# Interface edits in a minibinder against a green algal C2 domain-containing protein

The starting design was a 93-residue helical minibinder, modelled lying across the β-strands of a C2 domain-containing protein from Chlorophyta. Nothing was measured in the laboratory: every structure and outcome here is a computed prediction.

Target sequence: MTDLKKLGSGPHELRVEVNCCNVKKIDLKFYGIEKPTCKVVLTYKDQKYESATLPGLDPTWEEEFVFCVDDYENDKVSAVFYMGDQKLGDEQHFALNKLLRGKQTFKGLIVPGGKADFMFTALNFGEEKAEEENDAFMDFL

Starting binder sequence: SPLLKVPPGEEPNYDALAAEVLRVVIRKIKEKGLGTKLTKKQMIDVAWDVGEELAKEFKKANPNVSEKDLQAIEREFSEPAMKQIRRLMAALN

Structure prediction before any mutation:
């Protein structure tokens, strides 16, 4: 039975911002790469988005994709990093069931030589938790 | 940090580590020579460096952790690191 607190009034959409990566620690010689490029591919069921292929080891994409989500309790978004035609690292899966409704959540894709950054925002689904857990931060300022 | 030592198969209490995460954030900002107003890319870079450092400290506290689990822990630390960075930037600006 679907948790009524997670049902919204609009379509269940996941906004994914693909911001940047830094893979400067990669061993280019081991991978046989002379002119590195970076691309990420995100998949949810039959929905697939690819970032631009940008040159270098730390490009900035600043791209946004929107997935239509139905079973957010059990479904995951998959992400794969490519340098040229080579897949770097394993496909990684990001669960959706703990996302906070309407809040950006930082998600990192870890690959050989570095990381790529995603921001996930659950639109019209997700938990209704307050950010009162952050009050301890103010005690240190 | 004693808060980093956990029983096998368990994760750190990230909420209890908030103060340590913030201290590492501040140190990384200073080490990188950054001011009090970071670009989005600079915040992301700091979050990754904080996550990497905390994962190394986690490994020291839990030497039998698998490499797969350590990578997952490193990824998990980056999220609270970004949270503390955003709060710090809001407080400073």
């Amino acid at each position: 039975m679907t948790d009524l607190k997670k049902l919204g009034s609009g379509p269940h959409e996941l906004r994914v911002e693909v911001n940047c990566c830094n893979v400067k620690k990669i061993d280019l010689k081991f991978y046989g790469i002379e002119k590195p490029t970076c691309k990420v591919v995100l998949t949810y069921k039959d929905q697939k988005y690819e970032s631009a292929t940008l040159p270098g080891l730390d490009p900035t994409w600043e791209e946004e994709f929107v997935f239509c989500v139905d079973d957010y309790e059990n479904d995951k978004v998959s992400a794969v990093f490519y340098m040229g035609d080579q897949k770097l690292g394993d496909e990684q899966h990001f669960a959706l069931n703990k996302l906070l409704r309407g809040k950006q959540t930082f998600k990192g894709l870890i690959v050989p030589g570095g990381k790529a950054d995603f921001m996930f925002t659950a639109l019209n689904f997700g938990e209704e938790k307050a950010e009162e857990e952050n009050d301890a931060f103010m005690d240190f300022l | 940090s004693p808060l980093l030592k956990v029983p096998p198969g368990e994760e750190p209490n990230y909420d209890a580590l908030a103060a340590e995460v913030l201290r590492v954030v501040i140190r990384k900002i200073k080490e990188k020579g950054l001011g009090t107003k970071l670009t989005k890319k600079q915040m992301i870079d700091v979050a990754w460096d904080v996550g990497e450092e905390l994962a190394k400290e986690f490994k020291k506290a839990n030497p039998n952790v698998s490499e797969k689990d350590l990578q997952a822990i490193e990824r998990e630390f980056s999220e609270p690191a970004m949270k503390q960075i955003r709060r710090l930037m809001a407080a400073l600006n």

Binder helices 2 and 3 met over the target's F106, surrounding it with I44, A47, W48, S78 and M82. Around this patch, the binder's K40, E52, E74 and E79 formed salt bridges with the target's E17, K25, K115 and K107, respectively. Binder R75 lay along target F94, G108 and I110, while L22 on binder helix 1 touched target F137.

In each round, a script edited the parent sequence, meaning the best design so far, and the result was compared with that parent.

1. E74D, in helix 3, left predicted affinity about the same. Glutamate had rested against target I110 and formed a salt bridge with target K115. Aspartate, one methylene shorter, kept the charge pair but no longer reached I110, suggesting that this nonpolar contact added little. The edit was not kept.

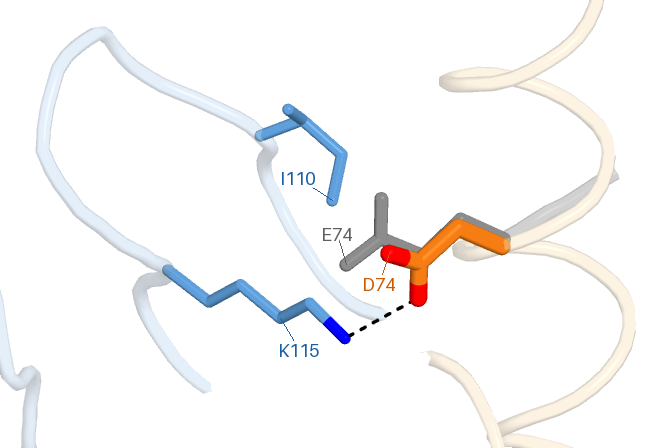
E74D beside target I110 and K115, with the old side chain in gray, the new one in orange and target residues in blue. The close-ups each come from a single predicted structure, whose polar contacts are dashed; some don't hold up in repeat predictions, and the text doesn't count them.

2. With R75Y and E79M together, the design ranked lower. Binder R75 had hydrogen-bonded to target Q92, and binder E79 had paired with target K107. Methionine cannot form that salt bridge, and a rigid tyrosine may fit poorly where a flexible arginine lay. The variant could not be placed reliably on the target, so neither explanation could be checked, and both edits were dropped.

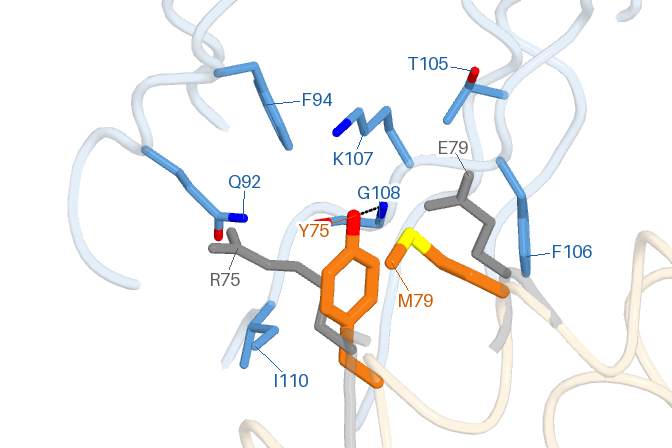
R75Y and E79M with target Q92, F94, T105, F106, K107, G108 and I110.

3. R75Q alone ranked about level with the parent sequence. Glutamine preserved the hydrogen bond to target Q92 and the packing against target G108 and I110, and it exchanged contact with target F94 for a hydrogen bond to the G108 backbone. A positive charge therefore seemed unnecessary here. The parent retained R75.

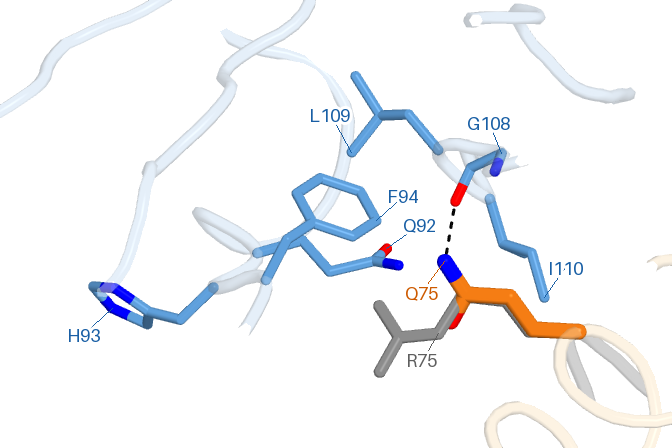
R75Q among target Q92, H93, F94, G108, L109 and I110.

4. E52D, in helix 2, made no appreciable difference to predicted affinity. The shorter acid lost the salt bridge to target K25 and only grazed target K115. Either that bridge was worth little, or changes elsewhere offset its loss, such as binder L22 reaching target F140. The edit was not adopted.

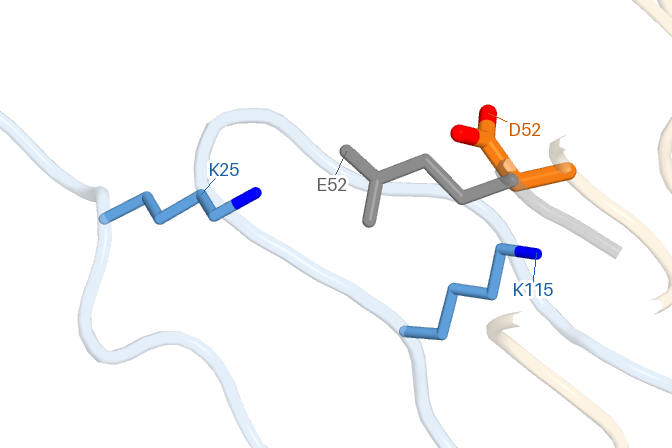
E52D with target K25 and K115.

5. The variant carrying E74K and R87Y was expected to be a weaker binder. E74K replaced the acidic partner of target K115 with a like charge, which could repel it. Binder R87 had only skimmed target residues N134 to F137. Repulsion was a plausible cause, but the new binding position was uncertain and the two effects could not be separated. Neither edit was kept.

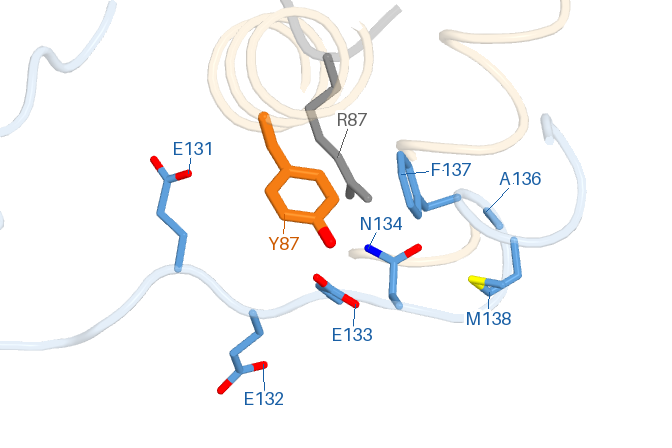
R87Y near target E131, E132, E133, N134, A136, F137 and M138.

6. I44R with L88F decreased predicted affinity. Binder I44 had nestled among target N19, C20, F106 and D117, whereas binder L88 had been at the fringe of target F137. A long, charged arginine may have suited the enclosed isoleucine site poorly, although the added phenylalanine could also have contributed. No dependable arrangement of the complex emerged, and the parent sequence stood.

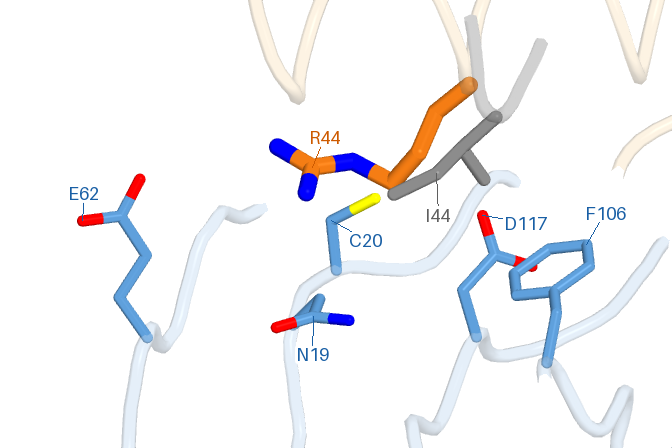
I44R with target N19, C20, E62, F106 and D117.

7. W48Y, in helix 2, ranked far lower and was discarded. Tryptophan had packed against target F106, K115 and D117, with a backbone hydrogen bond to K115. The tyrosine variant had no trustworthy placement from which to read new contacts. So large a loss from one edit suggested that aromatic character was not enough, and that the site favored the breadth and shape of the indole ring.

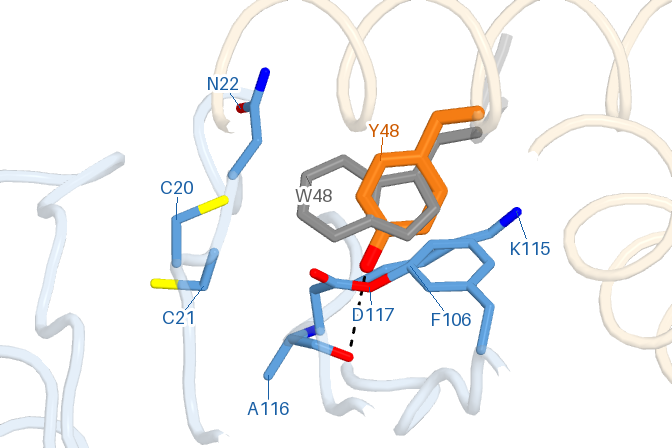
W48Y among target C20, C21, N22, F106, K115, A116 and D117.

8. After K41A, predicted affinity decreased. The lysine had reached from helix 2 to hydrogen-bond with the backbone of target D58, which an alanine side chain cannot do. Losing that tether may have mattered, though the modelled complex was too uncertain to confirm it. K41 stayed.

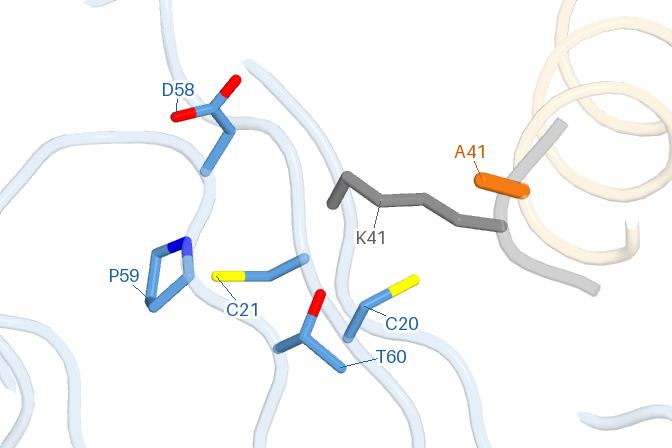
K41A near target C20, C21, D58, P59 and T60.

9. M82Y, in helix 3, increased predicted affinity. Tyrosine touched the same target residues as methionine, F106 and M119, but its flat ring may have covered them better. Elsewhere, binder L22 and R23 gained contact with target F140 and binder K40 with target M119, while helix 2 gave up contacts with target N19 and C20. M82Y entered the parent sequence.

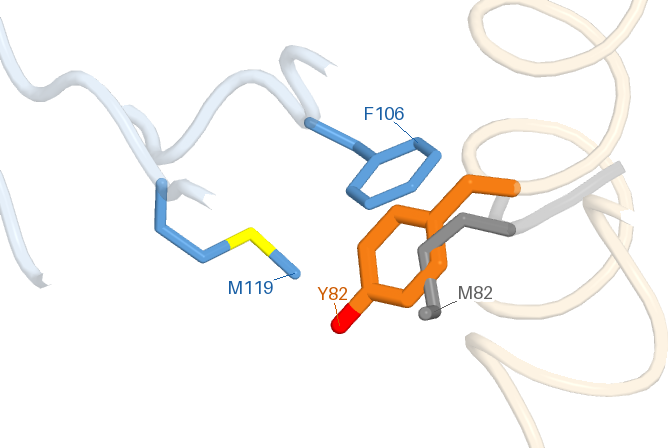
M82Y beside target F106 and M119.

10. R75L ranked higher than the new parent and was carried forward. Arginine had been hydrogen-bonding to target Q92 and touching target I110. Leucine gave up the hydrogen bond and settled against target G108, I110 and K115, so nonpolar packing apparently more than repaid the loss. Binder W48 also changed neighbors, gaining target C21 but losing G108, I110 and a hydrogen bond to D117.

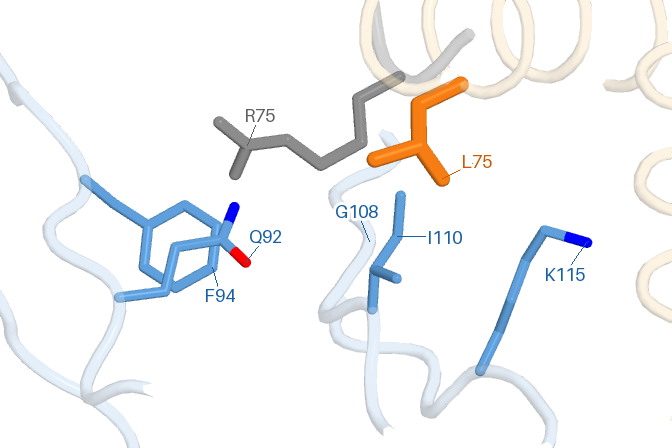
R75L with target Q92, F94, G108, I110 and K115.

11. P80A gave a design expected to be a stronger binder. Neither residue made a consistent contact with the target, so the interface did not explain the gain. Proline lacks the amide hydrogen needed for regular helical bonding, and alanine may have steadied helix 3 between the binder's E79 and Y82. The edit joined M82Y and R75L in the parent sequence.

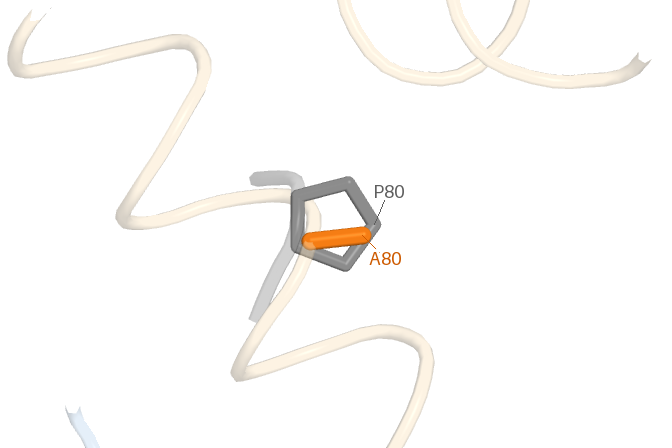
P80A, with no target residue close enough to be drawn.

12. W48R and L88I together decreased predicted affinity sharply. Binder W48 had by then been lying against target F106, G108, K115 and D117 and hydrogen-bonding to D117, while binder L88 hardly met target F137. Arginine could in principle pair with that aspartate, but no convincing bound arrangement appeared. Round 7 made the missing tryptophan the likelier cause, though L88I was never tested alone. Both edits were rejected.

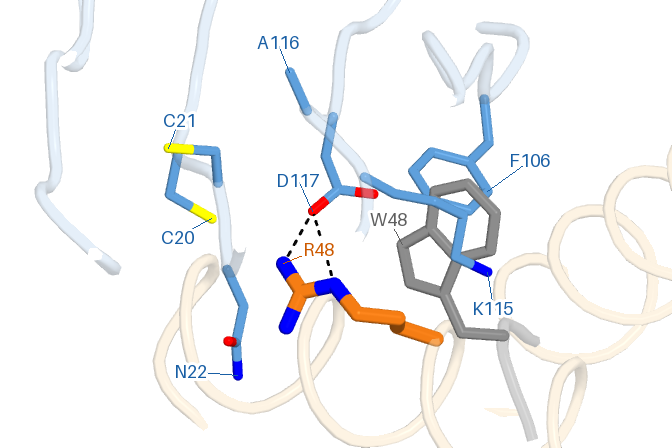
W48R among target C20, C21, N22, F106, K115, A116 and D117.

13. With E79P, the design was expected to be a much weaker binder. Glutamate had leaned on target T105 and K107 and formed a salt bridge with the latter; proline touched only target F106. The edit removed a charge pair and also put a helix breaker into helix 3, and both probably contributed. The parent kept E79.

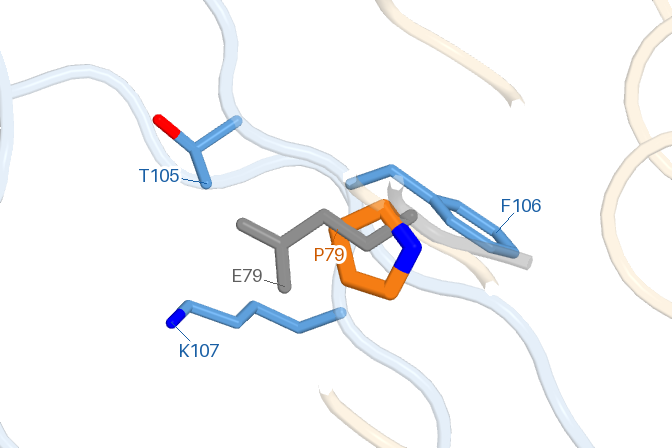
E79P beside target T105, F106 and K107.

14. The pair S78F and R87Y ranked far lower. Phenylalanine contacted target F106, as serine had, but brought much more bulk to the center of the interface. Binder R87 had acquired a salt bridge to target E133 and contact with target F137; tyrosine lost both and merely brushed target E131, E132 and N134. Crowding, the lost charge pair or both could have been responsible, and neither edit was retained.

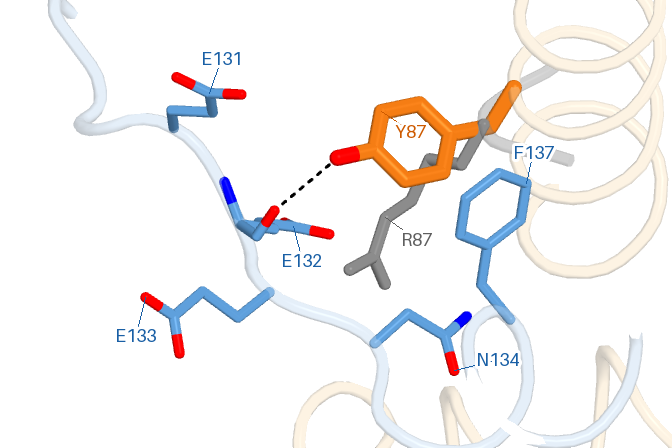
R87Y with target E131, E132, E133, N134 and F137.

15. L22V with L75A caused a large decrease in predicted affinity and was set aside. Binder L22 had touched target F137 and F140, and binder L75 target G108 and I110. Neither smaller replacement held a lasting contact, and the binder shifted, losing the salt bridge from its E79 to target K107. Shortening side chains at two separate patches probably loosened the fit, though the share of each was unknown.

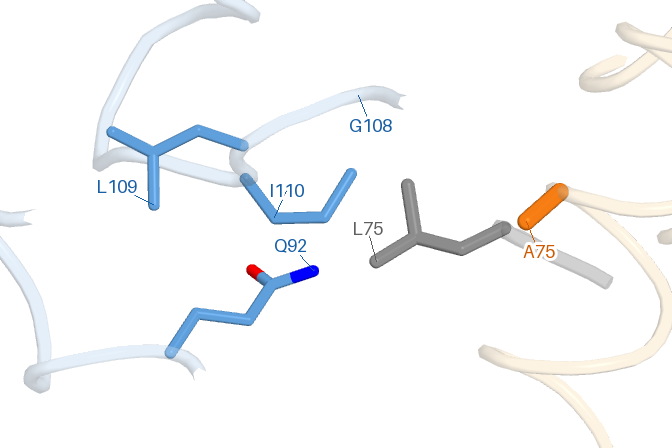
L75A near target Q92, G108, L109 and I110.

16. When L75Q was combined with S78A, predicted affinity increased. Glutamine kept leucine's contacts with target G108 and I110, added target L109, and hydrogen-bonded to target Q92 and the I110 backbone. Alanine touched target F106 more lightly than serine had. Glutamine may have offered both packing and polar anchoring, but it had only matched arginine in round 3, on an earlier parent, so it could not take sole credit. Alanine may also have stabilized the helix. Both edits were carried forward.

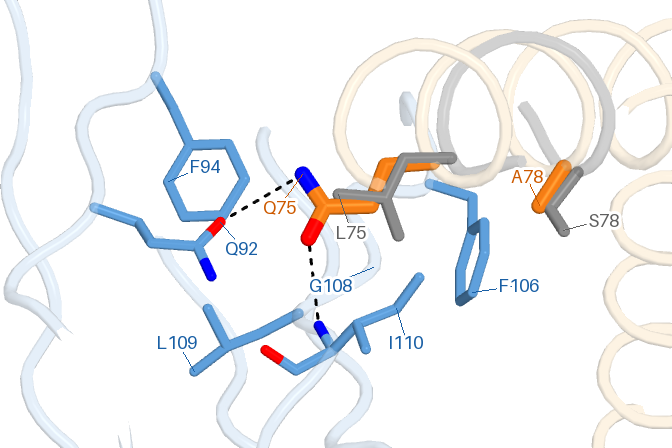
L75Q and S78A with target Q92, F94, F106, G108, L109 and I110.

17. R23V with Q75S ranked lower. Valine reached target F140, whereas binder R23 had held no stable contact in this parent. Serine hydrogen-bonded to the backbone of target G108 but lost glutamine's packing and its bonds to target Q92 and I110. As in round 15, a short residue at position 75 was a likely liability, again with a second edit present. The parent sequence was unchanged.

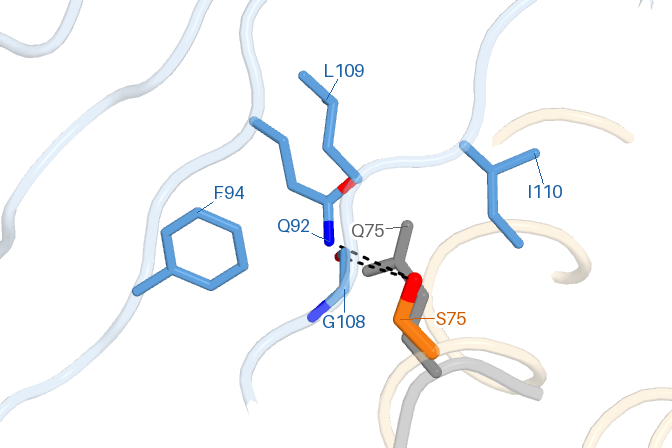
Q75S among target Q92, F94, G108, L109 and I110.

The best design came from round 16 and differed from the start by R75Q, S78A, P80A and M82Y. It ranked far higher than the starting design, and its interface was predicted with confidence.

Final binder sequence: SPLLKVPPGEEPNYDALAAEVLRVVIRKIKEKGLGTKLTKKQMIDVAWDVGEELAKEFKKANPNVSEKDLQAIEQEFAEAAYKQIRRLMAALN

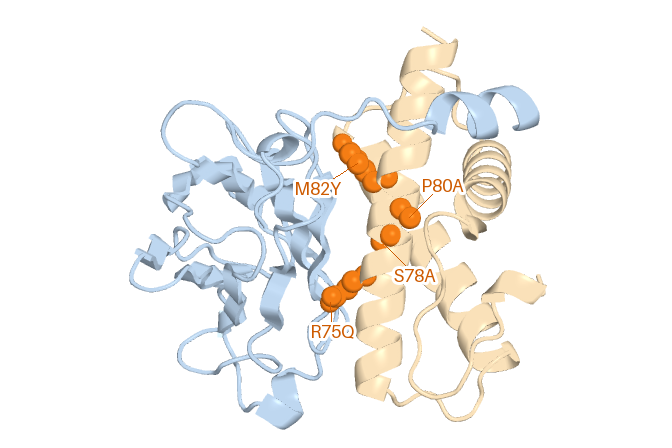
The whole final complex, with the target in pale blue, the binder in pale orange and the side chains that differ from the start as orange spheres.

Overall, the predictions favored a binder that covered target F106 and M119 with large, mostly nonpolar side chains: I44, W48 and Y82. Tryptophan was strongly preferred at binder position 48, where it also hydrogen-bonded to target D117, and tyrosine outranked methionine at 82. Binder position 75 appeared to need enough length to lie along target G108 to I110, which leucine and glutamine supplied without a charge. Alanine was favored over proline at binder position 80, and the best design kept a small residue at 78.

Around this center, the favored design paired its K40 with target E17, E79 with target K107 and K83 with target E131. Its L22, I26, R87, L88 and A91 formed a second patch around target F137 and F140, though none of those five was edited alone. The predictions argued against replacing binder W48, trimming K41 to alanine or placing proline at 79 or 80. Less firmly, because the edits came in pairs, they also disfavored positive charge at binder positions 44 and 74, aromatic bulk at 75, 78 and 87, and short side chains at 22 and 75.